How does a nanobody hold on to a helical surface where greasy side chains sit right beside amides and charges? Covering a hydrophobic patch is favorable, but stripping water from its polar neighbors has a cost. That is the problem posed by our target, a DUF6966 domain-containing protein from Flavobacteriaceae.

The target sequence is MKQILQDILEILKTVGERQWIPVFENFILGMEISKSKELKKNIRMIYGGVGSFNDLVLYQNGQLCHKENTMLDELRRKLFKRITE

The starting nanobody is DVQLQESGGGSVQAGGSLTLSCTASGLISGRYFMGWYRQAPGKERELIATITDDGAAFYKDSVQGRFIITRDNTGDNTKSTVTLQMNRLKPEDTAVYYCNTIILARGTQTWGQGTRVTVSS

In silico complex, binder last:
Amino acid sequence: MKQILQDILEILKTVGERQWIPVFENFILGMEISKSKELKKNIRMIYGGVGSFNDLVLYQNGQLCHKENTMLDELRRKLFKRITE
Amino acid sequence: DVQLQESGGGSVQAGGSLTLSCTASGLISGRYFMGWYRQAPGKERELIATITDDGAAFYKDSVQGRFIITRDNTGDNTKSTVTLQMNRLKPEDTAVYYCNTIILARGTQTWGQGTRVTVSS
């Protein structure tokens, strides 16, 4: 799970998506002392409706980031599987 | 809307202690984190301590055992005060410290203006 979170954070940093960087920095910090159940509960909160992490589409300088969005879609799916078992 | 007021900071000799305080006001609903980032000259801003709305605290290795983050919601549920007790300070702790809140559902963040901490050798 930690590697998935780190891979997501790296994509966000690469494209300059500032809204979600602090969220994933906090999740990764929580992994180091982690009570896995509470961390999964917090991560599940970002898989909601409109405006949530699950709704995020990556742009850089107004241009759609095709490669990074494909990578994010796969990581987002893997993360959801891990937090739902 | 969440508003942050930071206090504390200043100059201290190595080995000394300082306390930072951050009060978030406005109606905070849902799950949220409060915490501190710091930015040393010429370096990227880094997350060093965080506390959840239910009181779990997490620390970066470089401050673990020296810094203590606590939260107090006494009196008014629309306010949350977070305190960072910084002990055994080192010159490498010299930085501007930023309080931050994150509301998880939308990734909504609010940042303080920053508080300078200087640790002399």

Numbering runs sequentially along each chain, rather than by an antibody scheme. All structures and binding effects here are computed, not measured, and may be mistaken.

At the outset, the nanobody's CDR1 lies against the target's Phe27, Asn42 and Met45, CDR2 covers Leu29 through Ile33, and CDR3 reaches toward Gln19, Pro22 and Val50. Each step mutates the parent sequence, meaning the best design so far, and is compared with it.

We begin with F58V, I102Y and R106G, which together are expected to hurt badly. In the parent, CDR2's Phe58 rests on the target's Leu29, Gly30 and Ile33, while CDR3's Ile102 covers Pro22 and Val23 and its Arg106 hydrogen-bonds to Gln19 and Val50. The mutant has no reliably modelled binding position, so we cannot trace the damage to any one mutation.

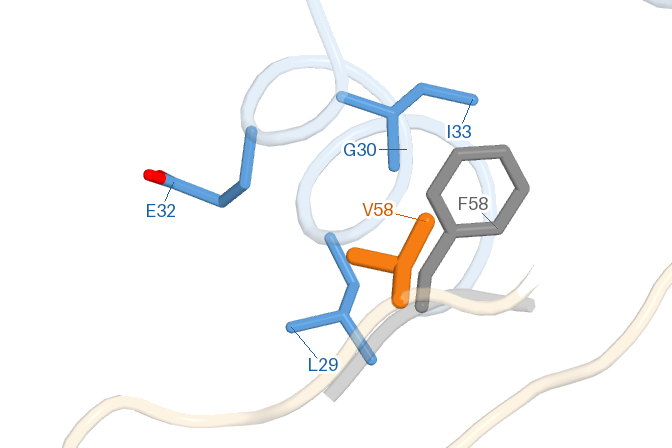
F58V near the target's Leu29, Gly30 and Ile33, with the old side chain in gray, the new one in orange and target residues in blue. Dashes in these pictures mark polar contacts in a single prediction; the description keeps to bonds found in a majority of the models.

Next comes L104H, in CDR3, and a large loss of binding is expected. Leucine lies against the target's Phe27, Asn42 and Met45; histidine keeps only Met45, and the binder's Ile102 comes away from Val23. A flat, polar ring is probably a poor substitute for a branched hydrocarbon in this largely greasy spot.

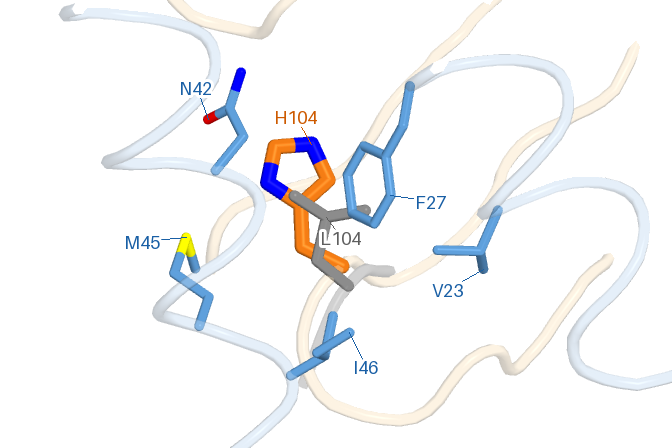
L104H among the target's Val23, Phe27, Asn42, Met45 and Ile46.

The combination of R31Q, F33N, A105G and G107A is expected to hurt. In CDR1, Gln31 lacks arginine's hydrogen bond to the target's Asn42, and Asn33 trades an aromatic ring's contact with Asn26, Phe27 and Asn42 for a hydrogen bond to Asn26. In CDR3, Gly105 stays marginal, while Ala107 settles against the target's Gln19 and Trp20. The thinner CDR1 contact may be the cost.

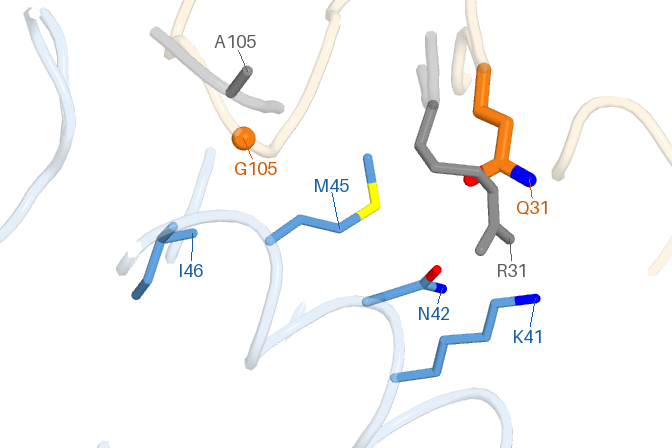
A105G and R31Q with the target's Lys41, Asn42, Met45 and Ile46.

Now take G107A alone, which is expected to help. Glycine only grazes the target, whereas alanine sits against Gln19 and Trp20. The methyl group plausibly fills a small gap, and may also restrain the loop. This design becomes the parent sequence, and it suggests that the previous loss came from the other mutations.

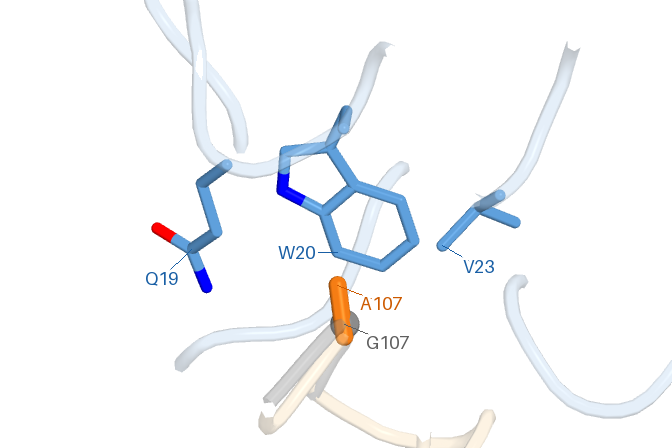
G107A beside the target's Gln19, Trp20 and Val23.

With T50I, I102L, L104Q and R106K, we expect binding to suffer severely. Leu102 keeps isoleucine's contacts, but Ile50 in CDR2 cannot make threonine's hydrogen bond to the target's Asn26. Gln104 loses leucine's hold on Asn42, and Lys106 lacks arginine's bond to the Val50 backbone. The binder's Phe33 also loses its packing, so the disruption spans all three loops.

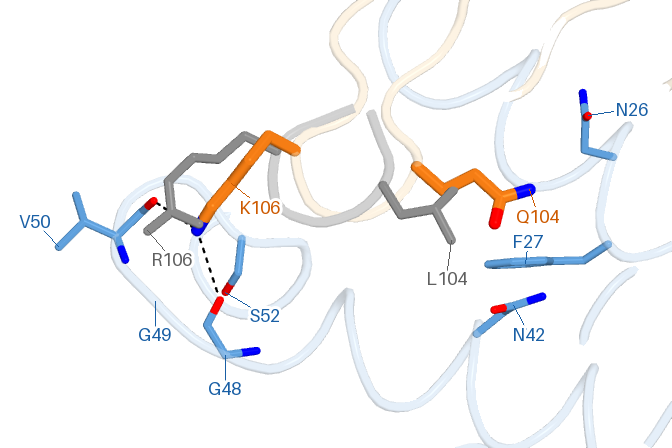
R106K and L104Q with the target's Asn26, Phe27, Asn42 and Val50.

T50V, R106N and A107K are likewise expected to hurt a great deal. Valine has threonine's shape without its hydroxyl, and the bond to the target's Asn26 disappears. The short Asn106 has no lasting contact where arginine reached Gln19, Val50 and Gly51, and Lys107 keeps Trp20 but leaves Gln19. Any of these losses could matter.

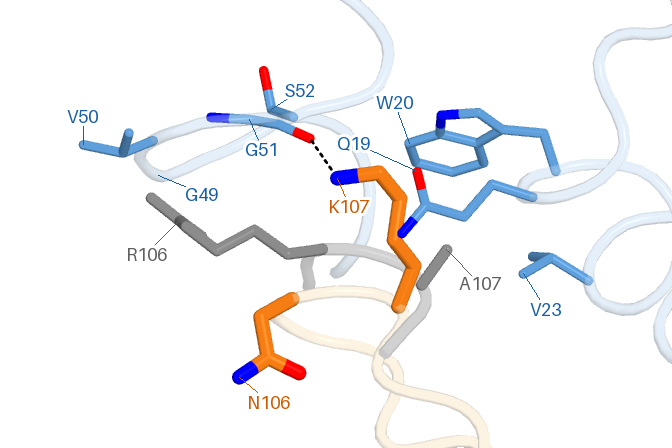
A107K and R106N near the target's Gln19, Trp20, Val50 and Gly51.

For F58Y, the expected effect is about nil. The ring still covers the target's Leu29, Gly30 and Ser34, though it slips off Ile33. Glycine leaves a flat place on a helix, which either ring can presumably lie across. The parent keeps its phenylalanine.

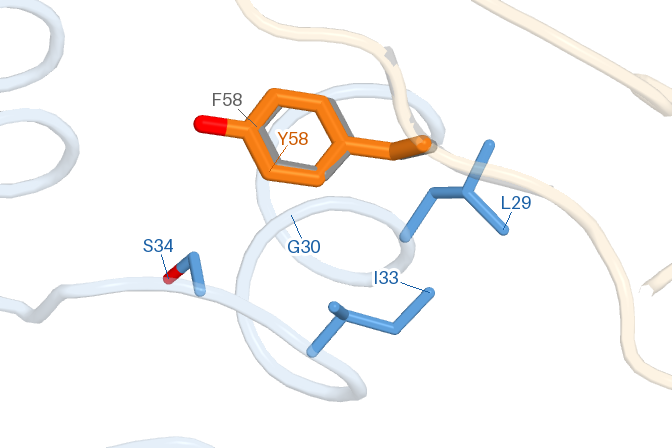
F58Y over the target's Leu29, Gly30, Ile33 and Ser34.

Making T50S, F58I and A107T together is expected to hurt. Ser50 preserves the hydrogen bond to the target's Asn26 but gives up contact with Leu29, and Ile58 no longer reaches Ser34. Thr107 loses Gln19, and the neighboring Arg106 loses its hydrogen bonds to the target. A branched residue at 107 may displace the loop, although this step cannot isolate that.

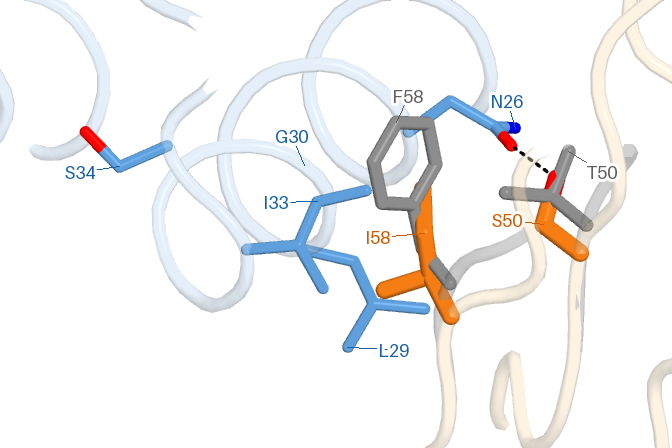
F58I and T50S with the target's Asn26, Leu29, Gly30 and Ile33.

R31F is expected to leave binding essentially unchanged. In the parent, Arg31 forms a salt bridge with the target's Glu38 and a hydrogen bond with Asn42, but sits near the positive Lys41. Phenylalanine gives up both attractions and the repulsion, resting on Lys41 and Met45, while the binder's Asp54 pairs with Lys41. The exchange appears to balance, and arginine stays.

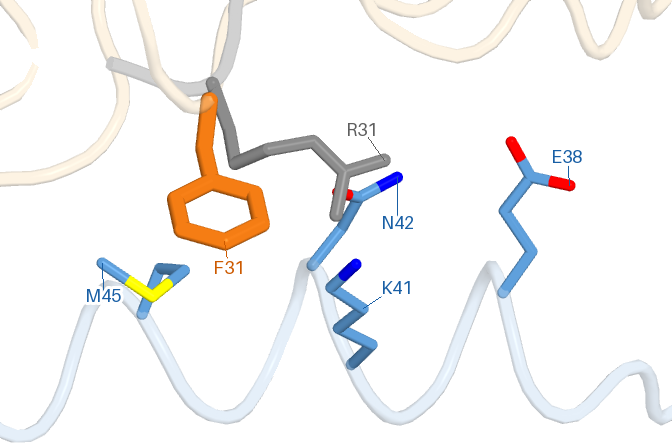
R31F near the target's Glu38, Lys41, Asn42 and Met45.

A steep drop is expected from T52N, A105L and R106P. Position 52 in CDR2 has little contact before or after. Leu105 gains packing on the target's Gly48 and Ser52, but Pro106 loses everything arginine held, and the binder's Ala107 and Gln109 both let go of Gln19. Proline has no backbone NH and restricts the chain, so it may reshape CDR3.

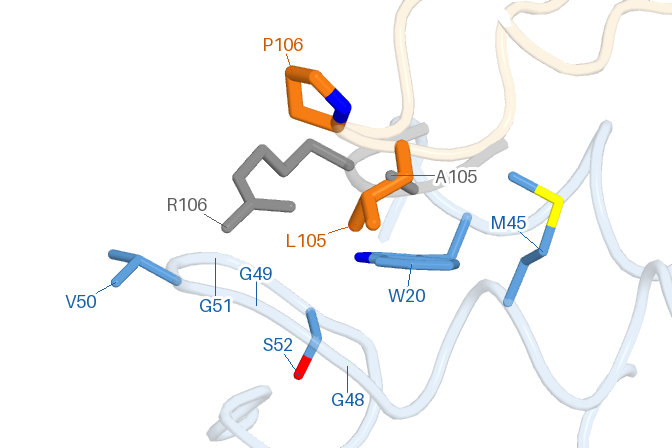
A105L and R106P near the target's Trp20, Gly48, Val50 and Ser52.

What about I102S? It is expected to make little difference. Isoleucine lies on the target's Pro22 and Val23, and serine only brushes them. The binder's Leu104 gains contact with Phe27, which may compensate, but evidently a visible hydrophobic contact need not be an essential one. The parent is unchanged.

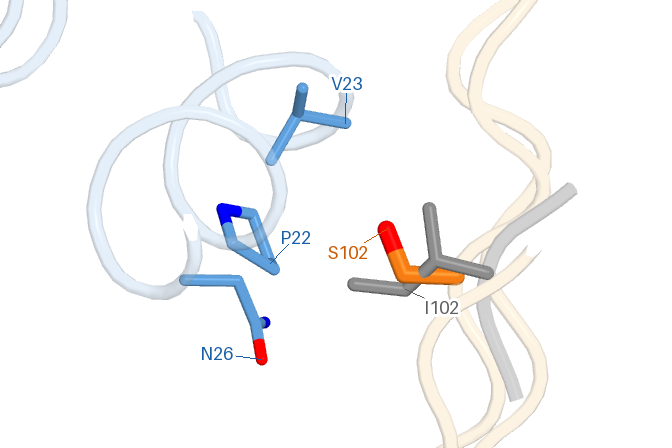
I102S beside the target's Pro22, Val23 and Asn26.

F33Y, F58Y, R106Q and Q109Y, taken together, are expected to hurt heavily. Tyr33 keeps its packing and adds a hydrogen bond to the target's Asn42, and Tyr58 was neutral alone. In CDR3, Tyr109 shifts glutamine's hydrogen bond from the target's Gln19 backbone to that of Arg18, while Gln106 loses Val50 and Gly51. Replacing Arg106 again accompanies a large loss, though never as the only mutation.

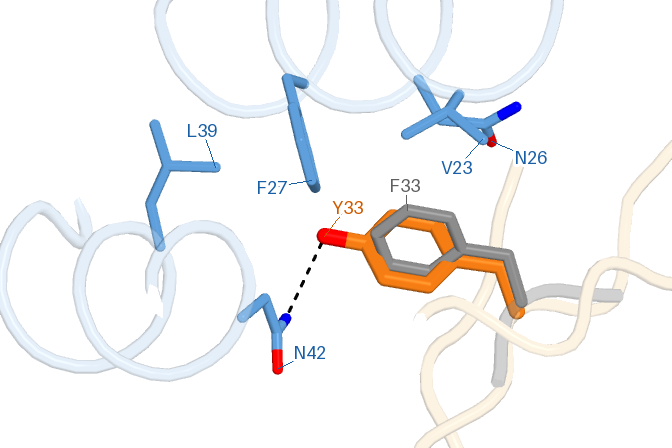
F33Y among the target's Val23, Asn26, Phe27 and Asn42.

Then come R31F, Y59V and Q109N, a set that is expected to help. Phe31 again exchanges arginine's polar interactions for a ring against the target's Lys41 and Met45. Val59 in CDR2 is as peripheral as tyrosine was, and the shorter Asn109 keeps both the Gln19 backbone bond and the Pro22 contact. Since R31F alone was neutral, the contacts do not explain the gain. All three mutations enter the parent sequence.

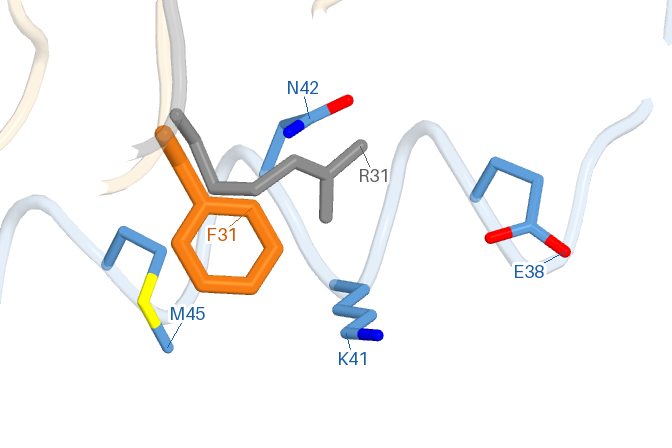
R31F with the target's Glu38, Lys41, Asn42 and Met45.

On this new parent, F58Y is expected neither to help nor to hurt. Tyrosine retains phenylalanine's contacts with the target's Leu29, Gly30 and Ile33 and adds a hydrogen bond to Ser34. That bond perhaps only replaces one to water, and the mutation is not kept.

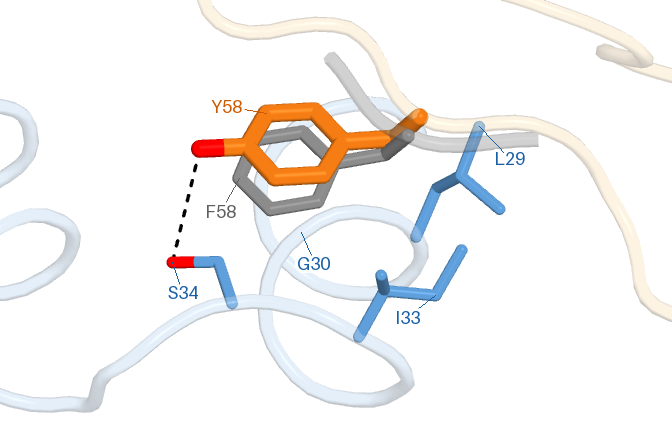
F58Y beside the target's Leu29, Gly30, Ile33 and Ser34.

With F31Y, we expect no real change. Both rings rest on the target's Lys41 and Met45, and the hydroxyl finds no partner there, so it probably faces solvent. Phe31 remains.

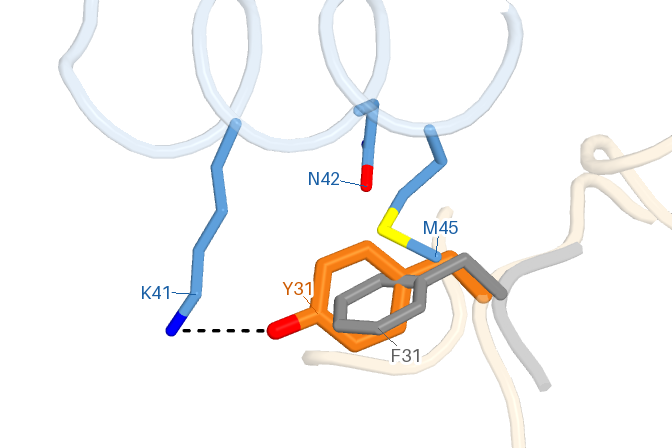
F31Y against the target's Lys41, Asn42 and Met45.

Combining F31Y, F33E, L104W and A107Y is expected to do serious harm. No dependable complex emerges, so we can reason only from the old contacts. Glu33 puts a charge where a ring met the target's Asn26 and Phe27, and Trp104 and Tyr107 bring bulk to spots beside Phe27 and Trp20. Those are likelier causes than Tyr31, which was tolerated alone.

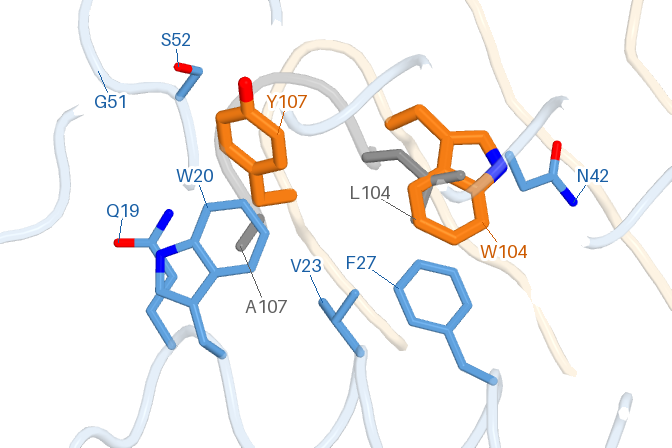
A107Y and L104W near the target's Gln19, Trp20, Phe27 and Asn42.

D53S, F58Y, V59Y and T108E are expected to help as a group. Ser53 in CDR2 and Glu108 in CDR3 make no steady contact, Tyr58 covers what phenylalanine did, and the restored Tyr59 remains peripheral. Elsewhere, the binder's Leu104 gains the target's Val23 and Met45, and Phe31 moves from Lys41 to Asn42, although Arg106 loses its bond to Gln19. The benefit may be indirect, and no single mutation can claim it. This becomes the parent sequence.

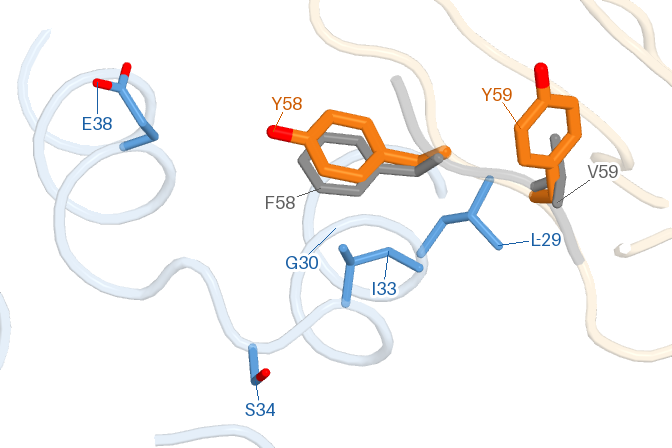
F58Y and V59Y with the target's Leu29, Gly30, Ile33 and Ser34.

The expected result of Y58W, L104F and A105S is a sharp decline. Trp58 loses tyrosine's contact with the target's Gly30, and Phe104 keeps Val23, Phe27 and Asn42 but loses Met45 and Ile46. Ser105, like alanine, hardly engages. The binder's Phe31 also leaves Met45, so the larger rings may be holding the surfaces apart.

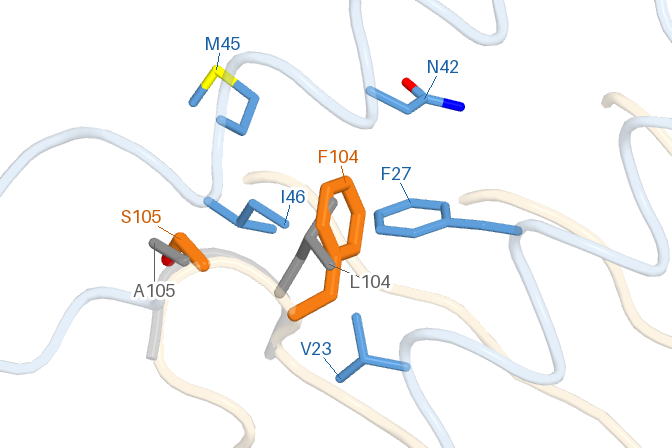
L104F and A105S near the target's Val23, Phe27, Met45 and Ile46.

A56V, in CDR2, is expected to be roughly neutral. Valine reaches the target's Lys35, where alanine had no steady contact, but the binder's Thr50 loses Leu29. The two effects may cancel, and alanine stays.

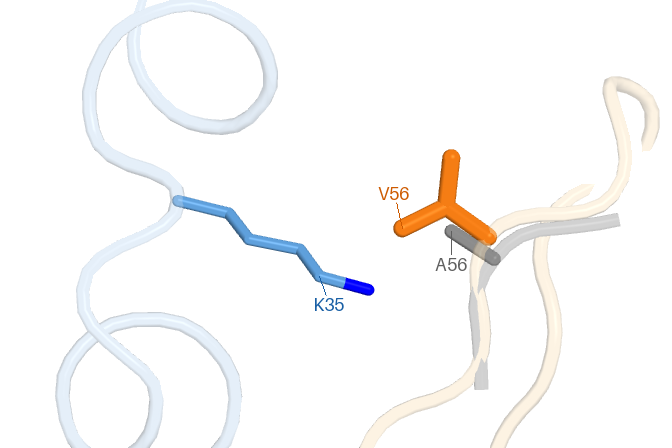
A56V beside the target's Lys35.

The best design overall is therefore the one produced by D53S, F58Y, V59Y and T108E. Relative to the start it carries R31F, D53S, F58Y, G107A, T108E and Q109N. Its interface is confidently modelled, and it is predicted to bind far better than the starting nanobody.

Its sequence is DVQLQESGGGSVQAGGSLTLSCTASGLISGFYFMGWYRQAPGKERELIATITSDGAAYYKDSVQGRFIITRDNTGDNTKSTVTLQMNRLKPEDTAVYYCNTIILARAENTWGQGTRVTVSS

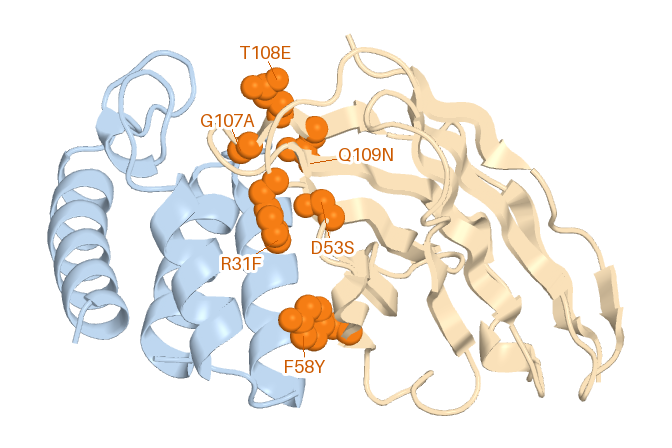
The whole final complex, with the target in pale blue, the binder in pale orange and the side chains that differ from the start as orange spheres.

So what does this target want? The predictions favor a close-fitting CDR3, with leucine at 104 among the target's Val23, Phe27, Asn42, Met45 and Ile46, and a small alanine at 107 against Trp20. These two have the most direct support, from single mutations. They also favor arginine at 106, reaching the target's Val50 backbone, and an amide at 109 for the Gln19 backbone, although that evidence comes from combinations.

Around the target's Asn26, the favored designs keep the binder's Phe33, which also touches Phe27, and Thr50, which offers a hydroxyl to Asn26 and packs on Leu29. Phenylalanine or tyrosine suits binder position 58, over the target's Gly30. The framework's Tyr37 and Leu47 support this stretch of helix throughout the favored designs. Binder positions 31, 56 and 102 appear more forgiving.

The predictions argue against polar or aromatic replacements for the binder's Leu104 and, less directly, against larger residues at 107 or swapping out Phe33, Thr50 or Arg106. An extra hydrogen bond or contact at the rim is not, by itself, expected to improve binding.